# A minibinder against an AraC family regulator from Bacteroidaceae

The starting design was a 70-residue minibinder that laid its first strand alongside a strand of the target, an AraC family transcriptional regulator from Bacteroidaceae. The complexes were computer models, and every binding outcome is a prediction drawn from them, not a measurement.

Target sequence: MNYARHFFLNHTLVHIYKGELFLRNQCGESLVIKSGDTAFVGRDSHLQLYYEKDMDDTCLMLFLELPLPFLCEFYHTFNENSLDTHSDALSVLHLLPLRPEIESLFQSLIPYIKSEEEISDRILQLKRLEGAYLLLNINKQYAAILFDFIGKCRLNIYDLLKPQTTDKIIWKKF

Starting binder: MSLRGLIVMLFEPDDDGYLRVVVIEPDDDGKPMLILEIYNKDGTLIKRFSRHRNELSRSVFQKIIDILDD

A model of the two together, with the target as the first chain:
Amino acid sequence: MNYARHFFLNHTLVHIYKGELFLRNQCGESLVIKSGDTAFVGRDSHLQLYYEKDMDDTCLMLFLELPLPFLCEFYHTFNENSLDTHSDALSVLHLLPLRPEIESLFQSLIPYIKSEEEISDRILQLKRLEGAYLLLNINKQYAAILFDFIGKCRLNIYDLLKPQTTDKIIWKKF
Amino acid sequence: MSLRGLIVMLFEPDDDGYLRVVVIEPDDDGKPMLILEIYNKDGTLIKRFSRHRNELSRSVFQKIIDILDD
Repeated sequence: MNYARHFFLNHTLVHIYKGELFLRNQCGESLVIKSGDTAFVGRDSHLQLYYEKDMDDTCLMLFLELPLPFLCEFYHTFNENSLDTHSDALSVLHLLPLRPEIESLFQSLIPYIKSEEEISDRILQLKRLEGAYLLLNINKQYAAILFDFIGKCRLNIYDLLKPQTTDKIIWKKF
Repeated sequence: MSLRGLIVMLFEPDDDGYLRVVVIEPDDDGKPMLILEIYNKDGTLIKRFSRHRNELSRSVFQKIIDILDD
């Protein structure tokens, strides 16, 4: 079996334009994704990417990353009560249902892939917002995966406060 | 820190049973970089090197375009 390994540092949407791919994580969970499919991969994941021999000779895929700075900003656009961040020990490897809006997002990225010029940061940000909203519309529990860092997302400002006391020292400059 | 935004991967098995993996991703300066990896039948990485897009990219880039035009 032919395979490659990839470390997904960031939460990532994986879309297949052509071919078929088998994804397997370190916990033994696996997915088969094919042309037109999209997978949601949780951050800090080591995956094996297996090529399916019975398809075309090639597999073409795109990774749209959702990095933590982006997700921090995205999180702050919500009311805290509107997100279900309760963890149910969710898998970090999810096959998304086939939806026209998901297909539309990845079709819209094709001109940027074909261009020799890089996608602009602002356009990339819009694509990331679209991807993140699509995930939350598909399954509200994906918020628990996407925002798994919220209890860990500390500003350096708090580290500059007097760390030896547990009494409240409120940082007033911000 | 934002690391990578848009990464393209192309898997190409060859007739000798090796797997060629082409990765296009931004480098530290945000410029497109092509990374070529070759895996043997056991899935062991046997060769990895990187080039800016201009060395191997013309035929690979055209192959990607041809796939996307289907």

Binder I7, M9 and F11 paired through their backbones with target F63, M61 and C59. Just before that strand, binder L6 rested among aliphatic side chains. On the binder's helix, L68 filled a largely hydrophobic site and D69 formed a salt bridge with target K114. Each candidate carried mutations in the incumbent, the best binder so far, and was compared with it.

## I7M/M9H

Binder I7 packed against target F63, and M9 against M61 and F63. Predicted affinity decreased sharply. The strand pairing survived and M7 also reached target E65, so lost contacts offered little explanation. Polar histidine may have suited the greasy surface poorly.

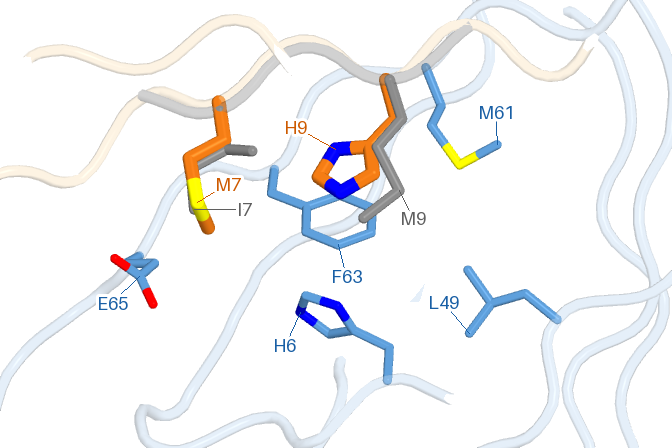
I7M and M9H near target M61, F63 and E65, with old side chains gray, new ones orange and target residues blue. Here and below, any dashes link polar atoms that lie close in one sampled model; the text goes by what most predictions agree on, which may be fewer bonds.

## V8Y/R53H

Binder V8 touched target I113, and R53 lay against E116. The candidate was predicted to bind far worse and had no reliable docked arrangement. Tyrosine may have crowded the valine's site, or histidine may have poorly replaced a long cation beside glutamate.

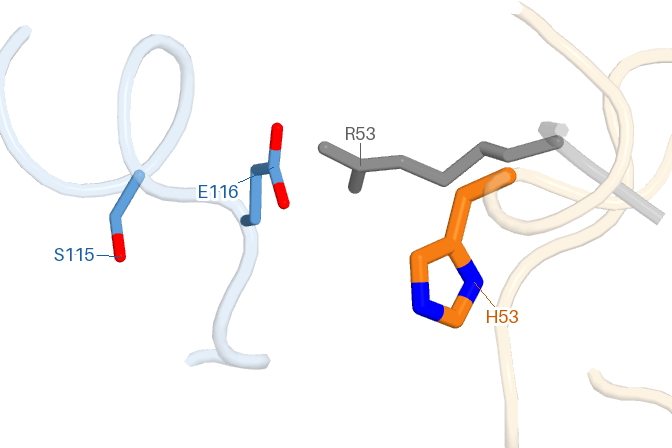
R53H, overlaid on the earlier pose, beside target S115 and E116.

## L6M/L19V

Binder L6 contacted target L62, L109 and I119, while L19 contacted N2 and Y3. Predicted affinity was essentially unchanged, and the incumbent stayed. M6 traded target L109 for Y112, and V19 kept the leucine's partners. Both mutations preserved nonpolar character, which probably made them tolerable.

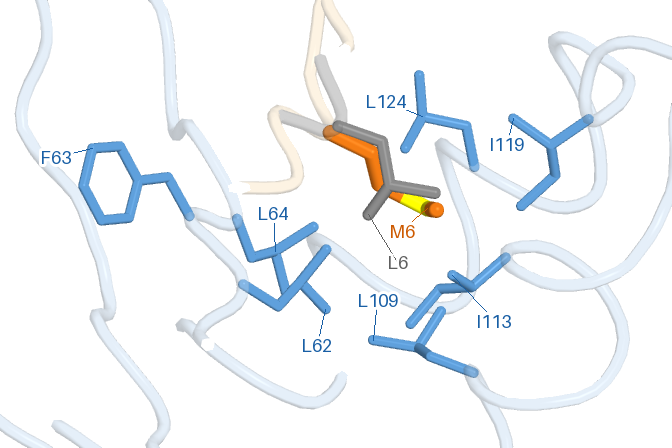
L6M among target L62, L109 and I119.

## G17L/K31R

Binder G17 grazed target N2, and the backbone of K31 hydrogen-bonded to E118. Predicted affinity was lower. R31 kept that bond, while L17 found no lasting partner. The contacts left the decline unexplained, though losing glycine can strain a backbone.

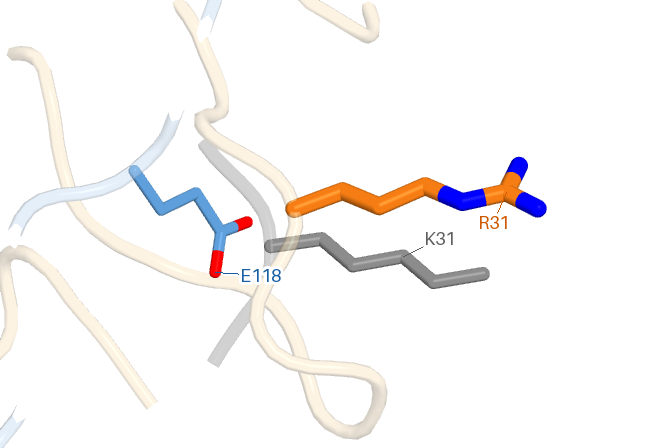
K31R beside target E118.

## R4K/L68N

The backbone of binder R4 hydrogen-bonded to target R128, and L68 nestled among Y17, L60, I110, I113 and K114. Predicted affinity decreased greatly, and the binder could not be placed with confidence. A small polar amide in leucine's hydrophobic site was the likelier cause.

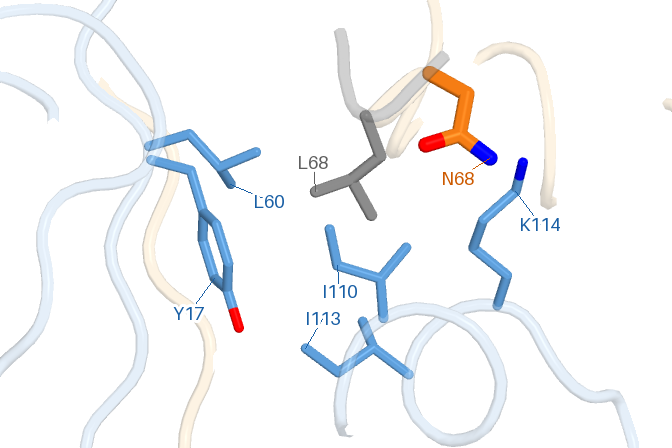
L68N among target Y17, L60, I110, I113 and K114.

## S2I/L68Y

Binder S2 had no regular partner, whereas L68 occupied the site between target L60 and I113. This candidate was predicted to bind much worse, with no dependable pose. Tyrosine's bulk and hydroxyl may have been hard to bury, although S2I could have contributed.

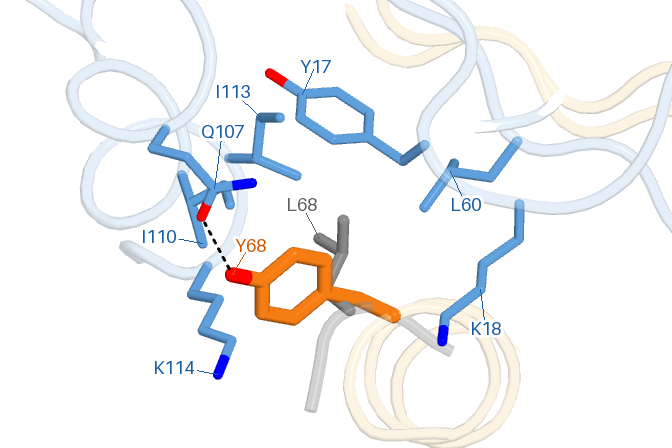
L68Y near target Y17, L60, I110 and I113.

## G43F/K63Y

Binder G43 brushed target M1 and Y3, and K63 made no persistent contact. Predicted affinity decreased. F43 packed on target N2, Y3 and A4, and Y63 skimmed T58, but binder L19 lost target Y3. The new ring may have disturbed existing packing or a loop that needed glycine.

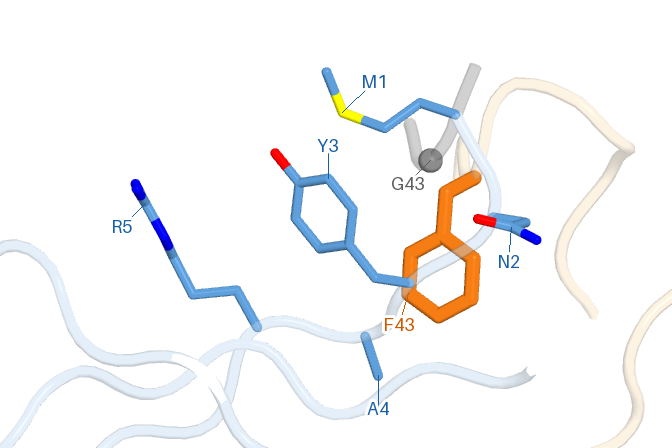
G43F beside target N2, Y3 and A4.

## L6F/L68F

Binder L6 sat against target L62, L109 and I119, and L68 in the site bordered by L60 and I113. Predicted affinity was lower. F6 exchanged target L109 for L64, while F68 kept the same neighbours. Flat rings probably fitted one or both sites less well than branched leucine.

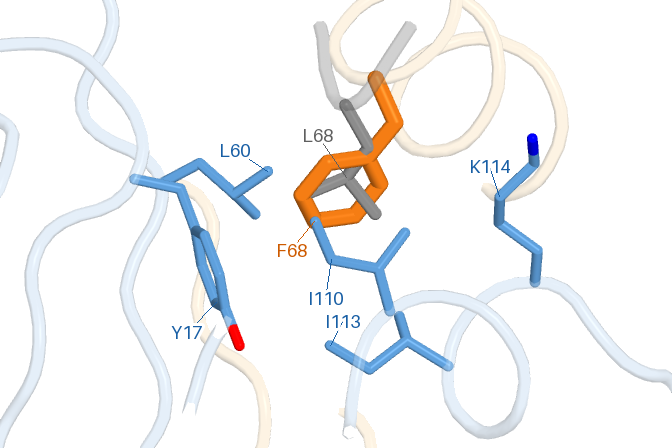
L68F among target Y17, L60, I110, I113 and K114.

## I7M/I64V

Binder I7 lay on target F63, and I64 on L60. The pair was predicted to bind worse. Both contacts persisted and M7 added target H6, but binder P32 lost target E118 and binder F61 lost target K114. The shorter valine may have loosened the helix, though I7M had now appeared in two unfavorable candidates.

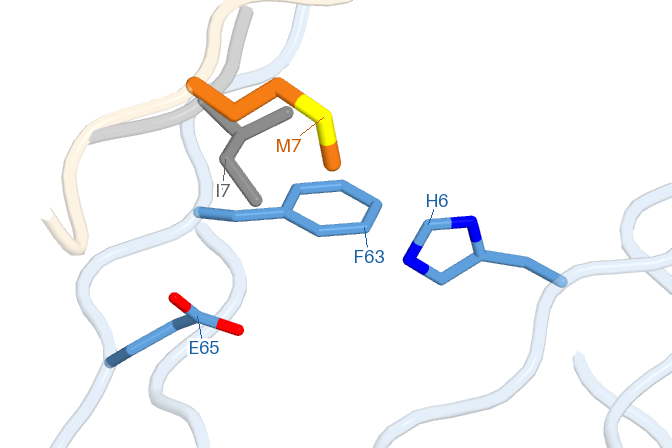
I7M near target H6, F63 and E65.

## I7T/Y18N

Binder I7 both paired with and packed on target F63, while Y18 had no stable target contact. Predicted affinity increased, and this candidate became the incumbent. T7 retained both interactions, and N18 lightly touched target N2. Binder G17 gained a backbone hydrogen bond to target N2, and binder L19 reached target Y51. Threonine preserves isoleucine's strand-favoring branching, and asparagine may have let the second strand settle closer, but their contributions were not separated.

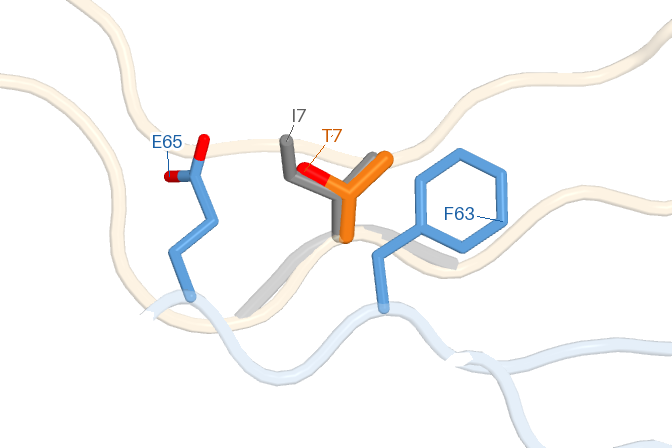
I7T beside target F63 and E65.

## L3Y/G5Q

Binder L3 lacked a consistent partner, and G5 shared a backbone hydrogen bond with target E65. Predicted affinity decreased. Y3 packed on target P67 and bonded through its backbone to R128, but Q5 lost the E65 bond. Glycine's flexibility may have eased the approach to the paired strand.

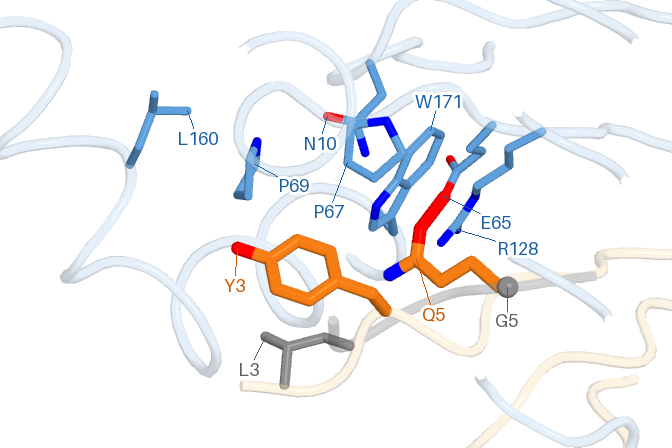
L3Y and G5Q near target E65, P67 and R128, with the old binder overlaid on the new pose.

## L6W/R53N

In the incumbent, binder L6 touched target L62, L64, L109, I119 and L124, while R53 packed on E116 and hydrogen-bonded to the S115 backbone. Predicted affinity was lower with these mutations. W6 kept only I119, and N53 lost its partners. Tryptophan was probably too large for its pocket and asparagine too short to reach.

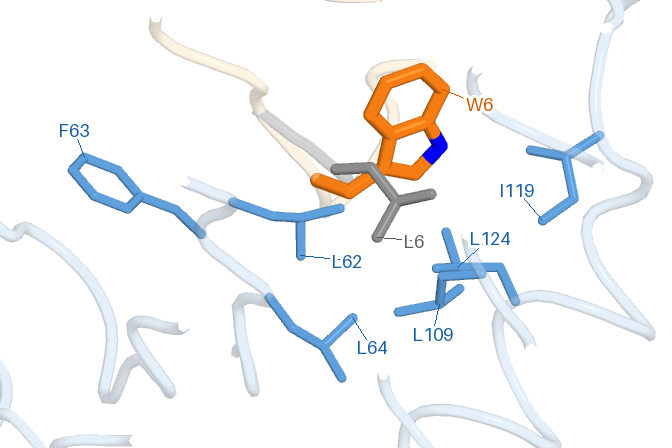
L6W near target L62, L109, I119 and L124.

## F11H/P13R

Binder F11 packed on target A4, L21, L49, Y51 and M61 and paired with C59, while P13 touched Y51 and D57. The candidate was predicted to bind about as well and was not retained. H11 lost A4 and L21 but hydrogen-bonded to Y51. R13 gained a salt bridge with D57 and hydrogen bonds to the nearby target backbone. Polar gains may have offset lost hydrophobic packing.

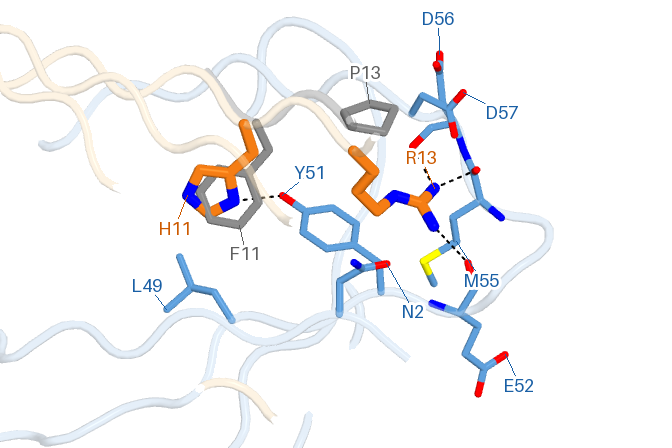
F11H and P13R near target L49, Y51, D56 and D57.

## L6D/L19I

Binder L6 filled its aliphatic pocket, and L19 touched target N2, Y3 and Y51. Predicted affinity decreased steeply, and no trustworthy pose emerged. Burying a carboxylate among leucines and isoleucine is costly, making L6D a likelier cause than the conservative L19I.

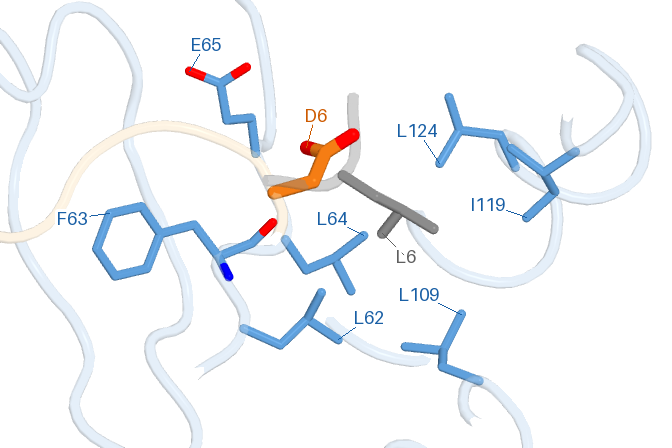
L6D, overlaid on the earlier pose, among target L62, L64, L109, I119 and L124.

## R4K/Y39W

Binder R4 made a backbone hydrogen bond to target R128, and Y39 packed on A4. Predicted affinity was higher, and the pair was carried into a new incumbent. K4 only grazed the target, while W39 covered target A4 and R5. Binder E12 gained a hydrogen bond to target T58, although binder G5 lost its bond to target E65. The broader indole plausibly helped, but neither mutation was tested alone. The tolerance of K4 here also pointed to L68N as the earlier liability.

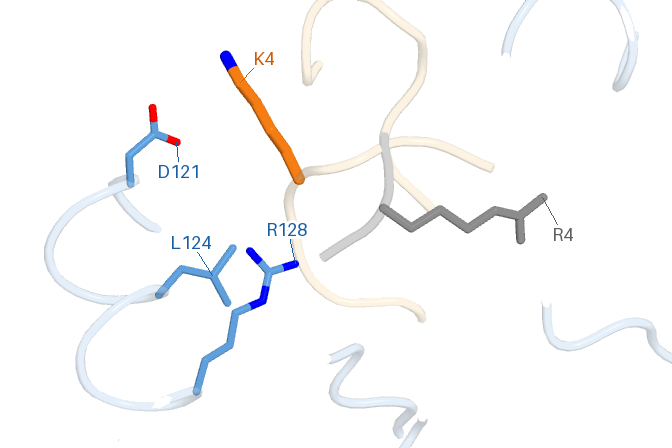
R4K near target D121, L124 and R128, with the old binder overlaid on the new pose.

## S2R/D70Q

Binder S2 just reached target E65, and D70 had no lasting contact. Predicted affinity held roughly level, so the incumbent remained. R2 formed salt bridges with target E118 and D121 and packed on I119 and L124, while Q70 brushed K18. The cost of ordering and desolvating a flexible terminus may have cancelled these gains.

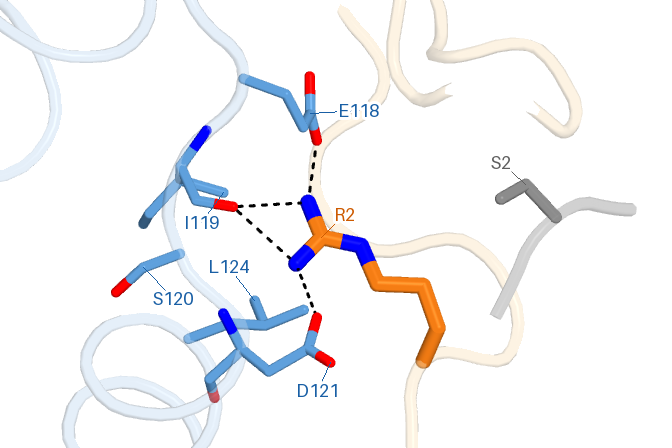
S2R near target E118, I119, D121 and L124, with the old binder overlaid on the new pose.

## W39M/I65W

Binder W39 covered target A4 and R5, and I65 touched K114. This candidate was predicted to bind worse and was set aside. M39 lost R5, while W65 added I113. Losing the broad ring at position 39 was a plausible cause, though extra bulk at 65 could also have shifted the fit.

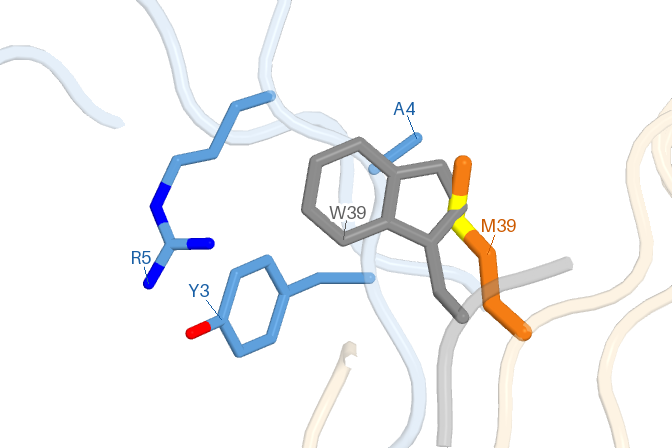
W39M beside target Y3, A4 and R5.

## What the target wants from a binder

The best design carried R4K/I7T/Y18N/Y39W. It was predicted to bind better than the starting design, with a confidently modelled interface.

Final binder: MSLKGLTVMLFEPDDDGNLRVVVIEPDDDGKPMLILEIWNKDGTLIKRFSRHRNELSRSVFQKIIDILDD

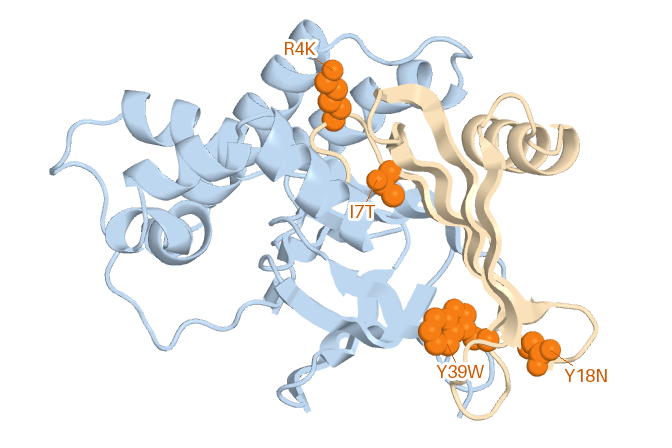
The final complex, with the target pale blue, the binder pale orange and side chains that differ from the start as orange spheres.

The predictions favored a binder strand paired with target C59, M61 and F63, with branched threonine at binder position 7, small nonpolar valine at 8 and methionine at 9. Leucine suited positions 6 and 68, which filled hydrophobic sites around target L62 and I119 and around L60 and I113, respectively. Methionine appeared tolerable at 6, but candidates with aromatic residues at either position, aspartate at 6 or asparagine at 68 all had lower predicted affinity.

Around that core, the models favored tryptophan at binder position 39 over target A4 and R5, asparagine at 18, arginine at 53 beside target E116, and glycine kept at 5, 17 and 43. Extra salt bridges from positions 2 and 13 brought no net predicted gain. Because mutations came in pairs, each preference remains an inference.